Nanobody changes against a bacterial plasmid stabilization system protein

A tryptophan on one of the target's helices is the most distinctive residue of this site, a broad aromatic ring with acidic, polar and other aromatic side chains nearby. The target is a bacterial plasmid stabilization system protein, possibly just one domain of it, and the binder is a nanobody of 116 residues. Every structure here is computed, and every effect on binding is a prediction, not a measurement.

Target sequence: MTTYRLSDAAQSDIIEILGWTHATFGAAARKRYEKLLATALRDVAVDPLRAGTNIRAELGEDVRSYHLRYSRERAKSETGLVKNPRHLLLYRALRPGLVGVGRVLHDSMEIERHLPDDYGDITF

Starting nanobody: EVQLQASGGGLVQAGGSLRLSCAASRSLSPRVPMGWYRQAPGKQRELVASIYLEDNTNYPDSVKGRFAISRDNAENTVYLQMNSLKPEDTAVYYCNTSFTDDDDFWGQGTQVTVSS

Predicted complex (target, then binder):
């Protein structure tokens, strides 16, 4: 079985993303984004090298990014889909069948300047 | 909904400084990116500063070293410190945020005029 594990930082990222979305756009928007995140996490866990992933060697060994846009159709629900998602996952395969997700970040950032110096040391 | 209000513009001589403020109608997380844009007559709107998290700032070469963006979480306010102003910095300045979808939020602009 393939699975993923969130770092403490990634967990905090997700909590704040969903909380702000709920406060700003309401429960339906939060649920759509929540489904999108869950779908994307499963997608990278099932196939860490899937289409839409990018090698991020400048950020650390085996680090990859995956933009949520590549999961939006699979995340469609009865209330619709997230049309233009703005976040990406930073992750690496920890071992066969396990992906470690280090951060969930907005795509407007310059990632190289904002990864913690100790990204490779993030505990999963 | 987020309402953004930009203020602090005005007339200033070249070489002078101004500080613009962008007040938000609700608390903003560092995980919500904020940006300052400007638009001169007949030109497209251009980014002049962005901030994400506590220390991810970005500036185009035209303002790098002269402009600084900062955030005050206690006041739900983002600032743009503009130093060494030049006549070509004359524009309407806007603050903005964009977060989870095509749902950009823009403030009303504030005019900055730099006389030579």
């Amino acid at each position: 079985m393939t699975t993923y594990r969130l770092s403490d930082a990634a967990q905090s990222d997700i909590i704040e993303i969903l909380g702000w979305t709920h406060a700003t756009f309401g429960a339906a928007a939060r649920k759509r984004y929540e489904k999108l995140l869950a779908t994307a996490l499963r997608d990278v866990a099932v196939d860490p090298l899937r289409a839409g992933t990018n090698i991020r060697a400048e950020l650390g060994e085996d680090v990859r990014s995956y933009h949520l846009r590549y999961s939006r159709e699979r995340a469609k629900s009865e209330t619709g889909l997230v049309k233009n998602p703005r976040h990406l996952l930073l992750y690496r395969a920890l071992r066969p069948g396990l992906v470690g997700v280090g951060r969930v970040l907005h795509d407007s950032m310059e990632i190289e300047r904002h990864l913690p110096d100790d990204y490779g040391d993030i505990t999963f | 909904e987020v309402q953004l209000q930009a203020s602090g513009g005005g007339l200033v001589q070249a070489g002078g400084s101004l500080r613009l403020s962008c007040a938000a109608s609700r608390s903003l997380s560092p995980r919500v990116p904020m940006g300052w844009y400007r638009q001169a007559p007949g030109k497209q709107r251009e980014l002049v500063a962005s901030i994400y998290l506590e220390d991810n700032t970005n500036y185009p070469d035209s303002v790098k070293g002269r402009f600084a963006i900062s955030r005050d979480n206690a006041e739900n306010t983002v600032y743009l410190q503009m130093n060494s102003l030049k006549p070509e910095d004359t524009a309407v300045y806007y603050c903005n945020t964009s977060f989870t979808d095509d749902d950009d939020f823009w403030g009303q602009g504030t005019q900055v005029t730099v006389s030579s």

Numbering runs sequentially along each chain, with no antibody scheme. The tryptophan is target W20. In the starting model, the nanobody's CDR1 lies by W20 and the acidic D13 and E16. CDR2 covers target L105, H106 and M109, while CDR3 reaches F25, Y33 and the loop around N84. All changes are in the nanobody, and each mutant is compared with the parent sequence, meaning the best design up to that point.

Mutant 1. Y to K at position 52 is predicted to weaken binding greatly. In the parent sequence, this CDR2 tyrosine rests against target L105, H106 and M109 and hydrogen bonds to the H106 backbone. Lysine swaps a flat ring for a flexible, charged chain, which probably covers that largely nonpolar patch poorly. The mutant has no reliable placement on the target, so its new contacts are unknown.

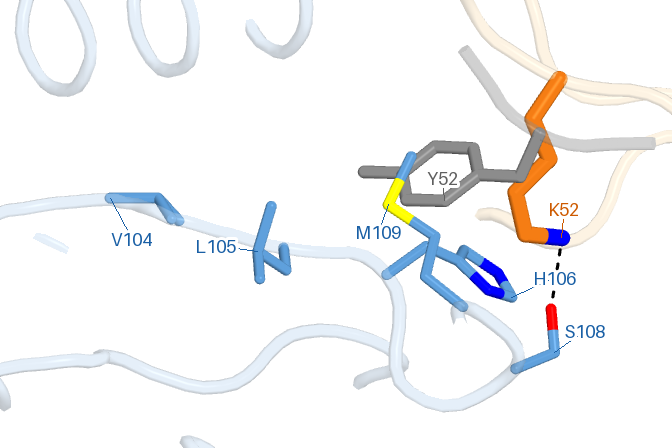
Y to K at nanobody position 52, with the old side chain in gray, the new one in orange, and target residues including L105, H106 and M109 in blue. Here and below, any dashes link polar atoms that lie close in one sampled model; a bond that most other predictions lack is treated as absent in the text.

Mutant 2. With L to R at position 53, predicted binding weakens sharply. The CDR2 leucine only grazes target R103 and L105, so there is little packing to lose. The mutant's pose is uncertain, but one plausible cost is a new positive charge beside target R103 in this arrangement of the loop.

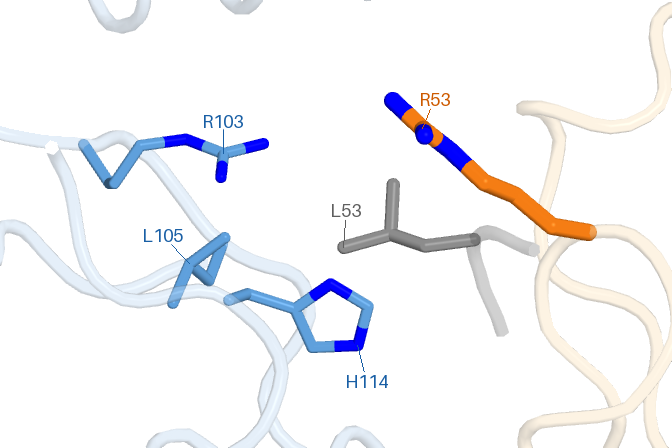
L to R at position 53, with target R103, L105 and H114.

Mutant 3. Y to E at position 52 is predicted to weaken binding. Again the ring that covers target L105, H106 and M109 is gone, this time for a shorter, acidic side chain, and no dependable pose emerges. The inference is that neither charge can simply stand in for tyrosine while the rest of CDR2 stays as it is.

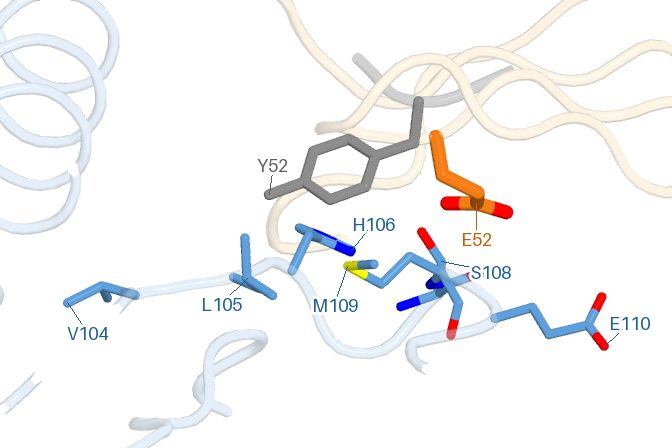
Y to E at position 52, overlaid on the parent's pose near target L105, H106 and M109.

Mutant 4. N to A at position 58 is expected to weaken binding by a wide margin. This CDR2 asparagine hardly reaches target E110 and R113, yet trimming it leaves the complex without a trustworthy model. Such faint contacts do not explain the result.

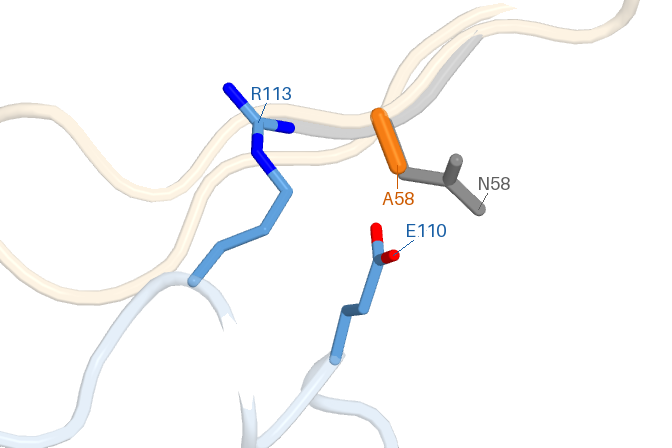
N to A at position 58, superposed on the parent's pose beside target E110 and R113.

Mutant 5. For D to L at position 103, the prediction is weaker binding. Nanobody D103, in CDR3, lies against target F25. Leucine might seem a natural partner for that ring, but the mutant cannot be placed with confidence. The aspartate may matter for the shape of its own loop.

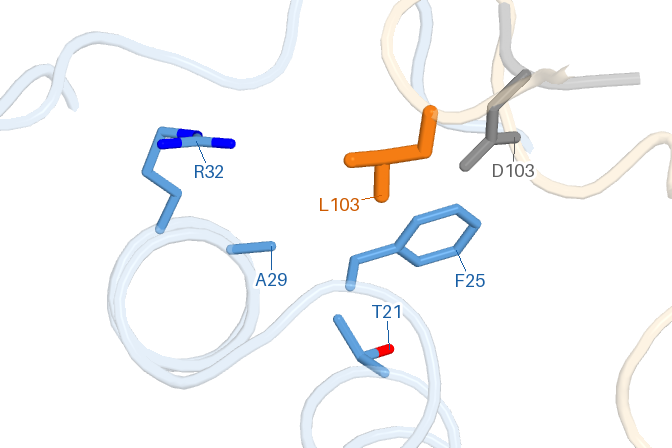
D to L at position 103, with target T21, F25, A29 and R32.

Mutant 6. V to M at position 32, P to S at position 33 and T to Y at position 57 are together predicted to weaken binding. In CDR1, V32 touches target W20 and P33 touches H106, while T57 in CDR2 just brushes H114. A longer side chain by the tryptophan or the loss of proline's rigidity could each disturb CDR1. With no clear pose and no separate tests, the cause stays open.

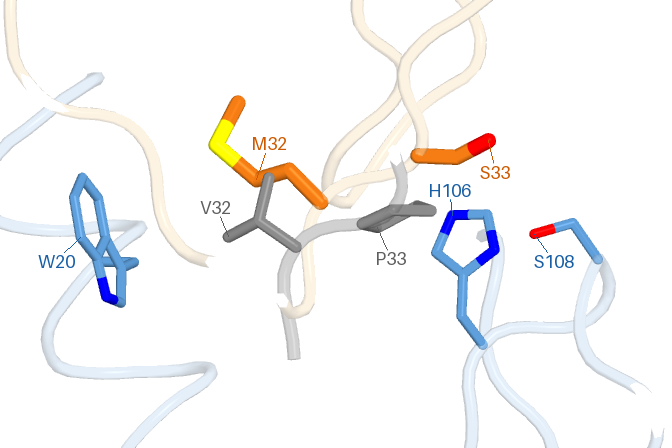
V to M at position 32 and P to S at position 33, with target W20, H106 and S108.

Mutant 7. S to Q at position 27, R to K at position 31 and S to Y at position 98 give a large predicted weakening of binding. In CDR1, the S27 backbone hydrogen bonds to target W20, and R31 forms salt bridges with D13 and E16. In CDR3, S98 hydrogen bonds to target R86 and, through its backbone, to H106. Lysine keeps the charge but lacks arginine's broad bonding group, and tyrosine needs far more room than serine. Any of the three could be responsible, and the mutant's position is unresolved.

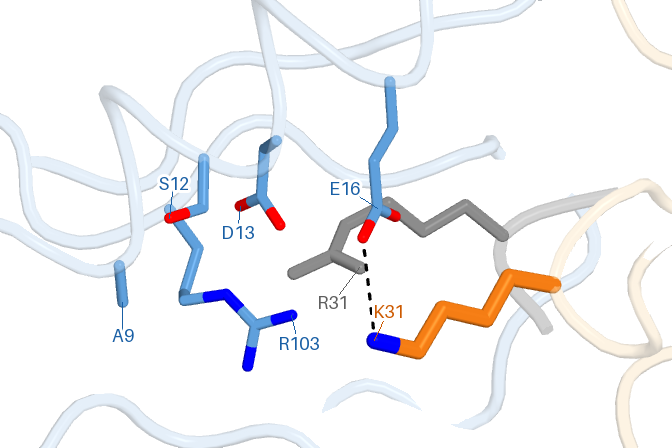
R to K at position 31, with target residues including D13, E16 and R103.

Mutant 8. D to S at position 103 is predicted to weaken binding substantially. The aspartate that meets target F25 becomes small and neutral, and no convincing pose results. Since both leucine and serine fare poorly, its charge or its influence on CDR3 may matter here, though the contact with F25 does not show why.

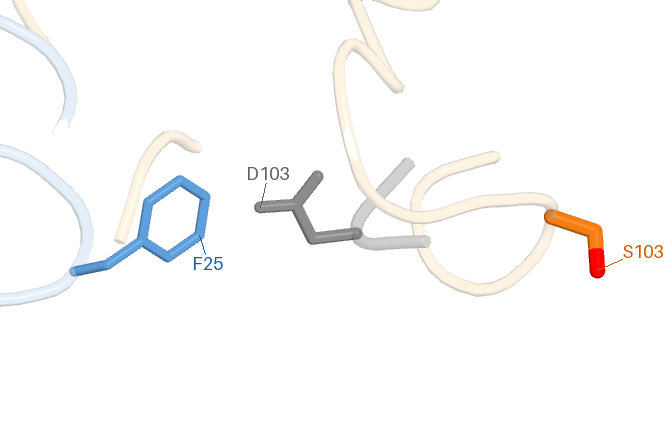
D to S at position 103, laid onto the parent's pose next to target F25.

Mutant 9. N to Y at position 56, T to I at position 100 and D to G at position 102 are predicted to strengthen binding. In CDR2, Y56 gives up the asparagine's hydrogen bond to the target E110 backbone, but keeps M109 and H114 and extends to L115 and P116. In CDR3, T100 touches target Y33, whereas I100 also reaches T21 and F25 and makes a backbone hydrogen bond with R86. G102 replaces the aspartate's contacts with target N84 by a bond between the two backbones. Wider nonpolar coverage and a more pliable loop are reasonable explanations, but no single change can take the credit. This mutant becomes the parent sequence.

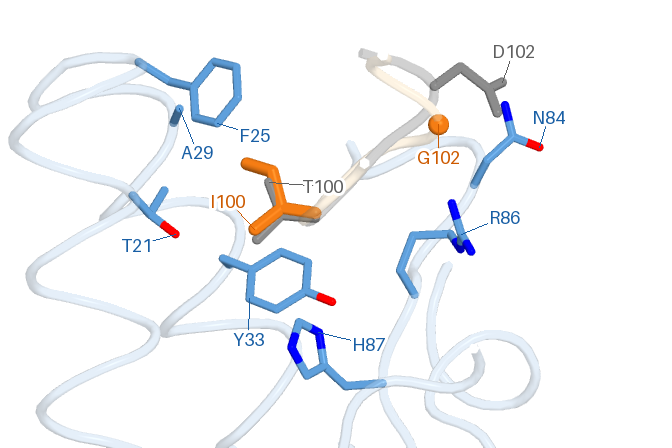
T to I at position 100 and D to G at position 102, with target residues including T21, F25, Y33, N84 and R86.

Mutant 10. Combining S to T at position 29, L to R at position 53 and N to A at position 58 is expected to weaken binding severely. All three original residues are marginal contacts: S29 in CDR1 with target E16 and W20, L53 with R103 and L105, and N58 with E110 and H114. The mutant has no credible pose. The arginine is a suspect given mutant 2, but its effect is not separated from the others.

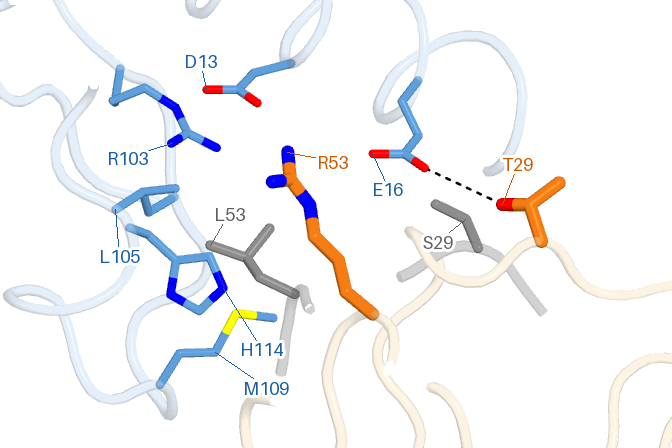
L to R at position 53 and S to T at position 29, with target residues including E16, R103 and L105.

Mutant 11. Y to E at position 52, now on the new parent sequence, is predicted to weaken binding heavily. Y52 still lies across target L105, H106 and M109 and bonds to the H106 backbone, and the glutamate version again lacks a reliable pose. The changes from mutant 9 apparently do not make up for losing the ring.

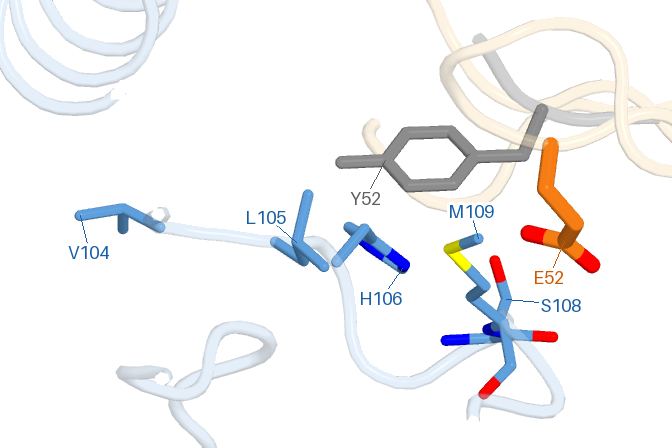
Y to E at position 52, overlaid on the parent's pose with target V104, L105, H106, S108 and M109.

Mutant 12. Y to K at position 52 on this parent weakens predicted binding by a large amount. The same tyrosine contacts are at stake, and the nanobody's placement is again uncertain. Both charges have now done poorly as lone changes on two backgrounds, which suggests that this arrangement of CDR2 relies on the ring.

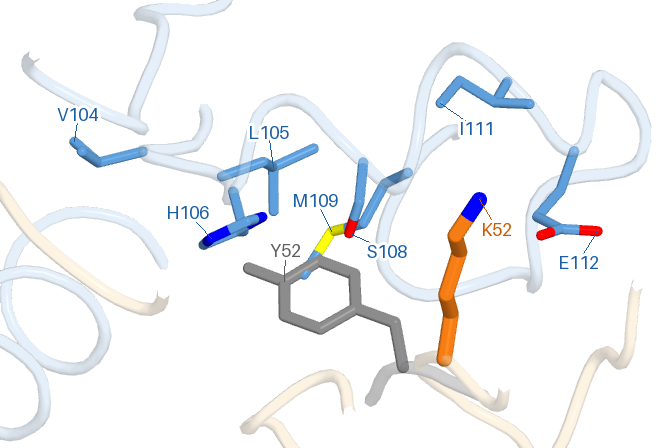
Y to K at position 52, with target residues including L105, H106, M109 and I111.

Mutant 13. N to A at position 58 leaves predicted binding essentially unchanged. The asparagine skims target E110 and H114, and the alanine makes no consistent contact. That suits a peripheral position, although the same change is costly in mutant 4, so the tolerance seems to depend on the background. The parent sequence keeps N58.

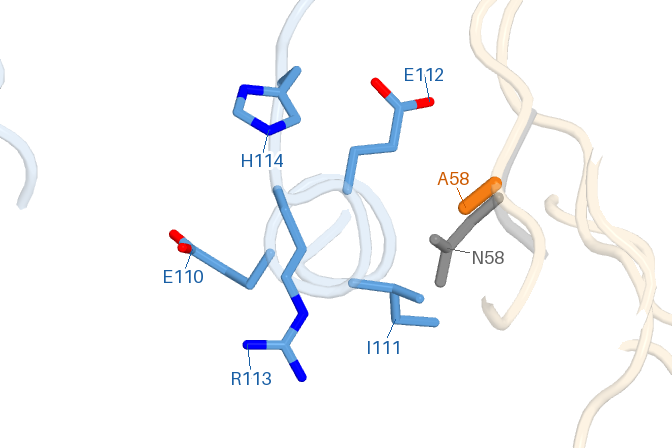
N to A at position 58, beside the target stretch from E110 to H114.

Mutant 14. L to Q at position 28, Y to A at position 52 and F to T at position 99 are predicted to weaken binding drastically. L28 in CDR1 has only a glancing contact with target W20, but Y52 covers its usual patch, and F99 in CDR3 sits against I17, W20 and H87. Removing aromatic rings from two loops at once probably costs much of the packing. No firm pose is available, and the blame cannot be divided.

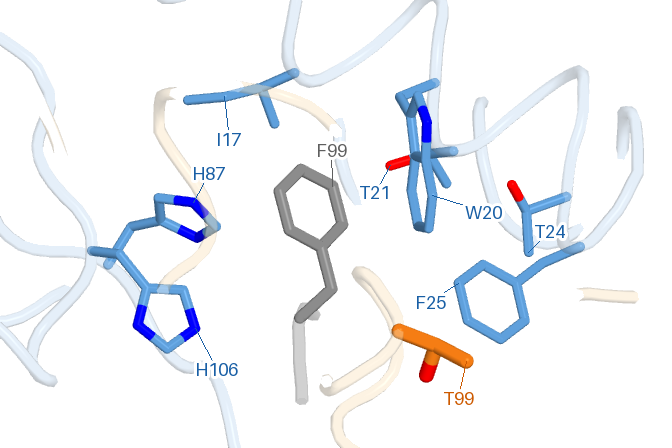
F to T at position 99, superposed on the parent's pose among target residues including I17, W20 and H87.

Mutant 15. When L to R at position 53 is made alone on this parent, binding is predicted to weaken greatly. The leucine still sits at the fringe of target R103 and L105, and the mutant cannot be docked reliably. As in mutant 2, the arginine may meet a like charge without reaching a compensating partner.

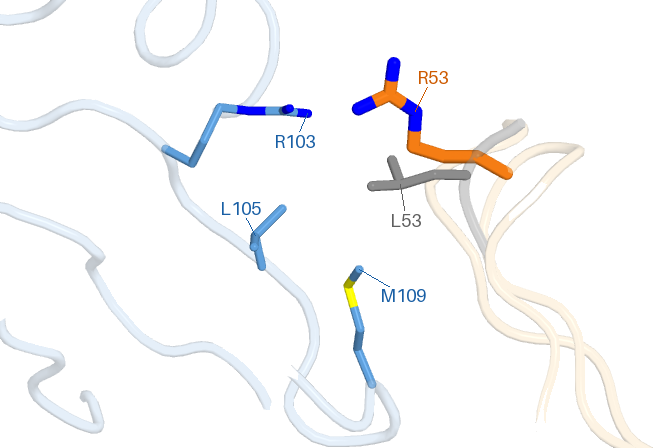
L to R at position 53, laid onto the parent's pose near target R103, L105 and M109.

Mutant 16. V to A at position 32 brings a steep weakening of predicted binding. Valine presses against target W20, and the smaller alanine yields no well-defined complex. In the current pose, the valine's two methyl groups probably supply packing that nothing else replaces.

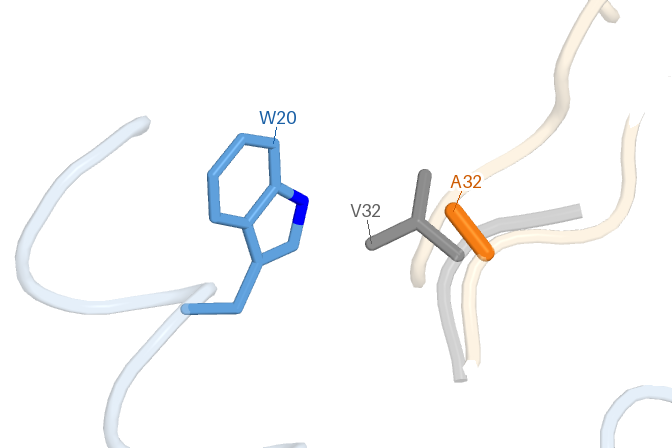
V to A at position 32, next to target W20.

Mutant 17. Y to E at position 52, L to R at position 53 and N to A at position 58 are jointly predicted to strengthen binding. The nanobody shifts on the target. E52 keeps M109, lets go of L105 and H106, and hydrogen bonds to target Y119. R53 remains near target R103 but now forms a salt bridge with D13. A58 fits against target M109, I111 and P116, a nonpolar patch that suits a methyl group. Elsewhere, framework L47 meets target I111, S50 bonds to the S108 backbone, and Y56 leaves M109 and gains D118. Nanobody V2 and S27 lose their contacts with W20. Made singly on the same parent, two of these changes are very harmful and the third is neutral, so the gain appears to come from the combination, whose shifted pose gives each charge a partner. All three pass into the parent sequence.

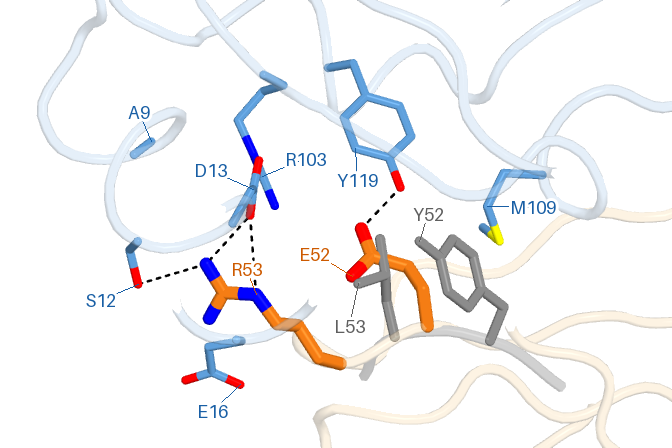
Y to E at position 52 and L to R at position 53, with target residues including D13, R103, M109 and Y119.

Mutant 18. On this parent, V to A at position 32 is predicted to strengthen binding. The valine leans on target W20, while the alanine scarcely touches it and neighboring P33 now packs against the ring. The likely reading is that, in the shifted pose, a smaller residue lets the proline approach. That would explain the contrast with mutant 16, which has the same change on the earlier pose. A32 joins the parent sequence.

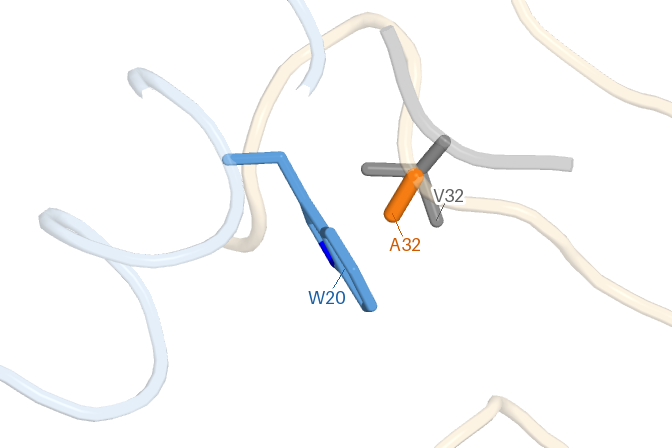
V to A at position 32, shown with the ring of target W20.

Mutant 19. R to L at position 53, Y to F at position 56 and I to T at position 100 make no clear difference to predicted binding. L53 loses the salt bridge with target D13 and a bond to the V104 backbone, but nanobody R31 picks up D13 and also contacts W20. F56 still packs on target D118 and Y119 and lies against R103, without the tyrosine's hydrogen bond to it. T100 gives up target F25 but reaches H87 and hydrogen bonds to T21, Y33 and R86. Nanobody E54 loses its salt bridge with target R103, S50 its packing on S108, and D61 its backbone bond to E112. Gains and losses seem to cancel, and the parent sequence stays as it is.

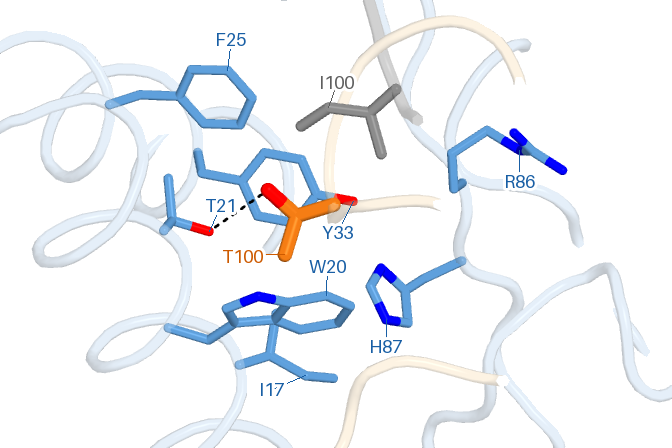
I to T at position 100, with the parent laid onto the mutant's pose among target residues including W20, T21, F25, Y33 and H87.

The best design overall is mutant 18, which carries A32, E52, R53, Y56, A58, I100 and G102. It is predicted to bind much more strongly than the starting nanobody, and its interface is modelled with confidence.

Final nanobody: EVQLQASGGGLVQAGGSLRLSCAASRSLSPRAPMGWYRQAPGKQRELVASIEREDYTAYPDSVKGRFAISRDNAENTVYLQMNSLKPEDTAVYYCNTSFIDGDDFWGQGTQVTVSS

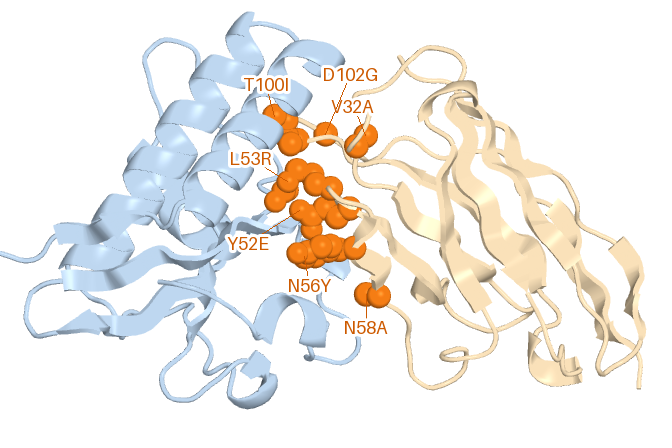
The whole final complex, with the target in pale blue, the nanobody in pale orange, and side chains that differ from the start as orange spheres.

So what does this target want? The predictions favor close packing on its aromatic helical surface. Nanobody S29, P33 and I100 meet target W20, with a small residue at position 32 apparently leaving room. I100 also covers target T21, F25 and Y33, and nanobody F99 and F105 join it on F25. Threonine at position 100 is tolerated in mutant 19, so polar bonds may replace some of that packing. On the other side, the predictions favor nonpolar residues against target M109, I111 and P116, supplied by A58 and framework L47 and P60, and an aromatic ring at position 56 against D118 and Y119.

Charges are favored where they have partners. Nanobody R31 pairs with target E16, R53 with D13, E54 with R103, and D101 with R32. E52 hydrogen bonds to target Y119 and, in the final model, to the H106 backbone. R53 looks replaceable in the shifted pose, at least in the mutant where R31 takes over D13.

The predictions argue against adding a lone charge at position 52 or 53 in the original pose, removing the rings at 52 and 99 together, or putting leucine or serine in place of nanobody D103, which is tested only in the starting design. Above all, they favor treating positions 52, 53 and 58 as a set, and choosing the size of residue 32 to suit the pose that results.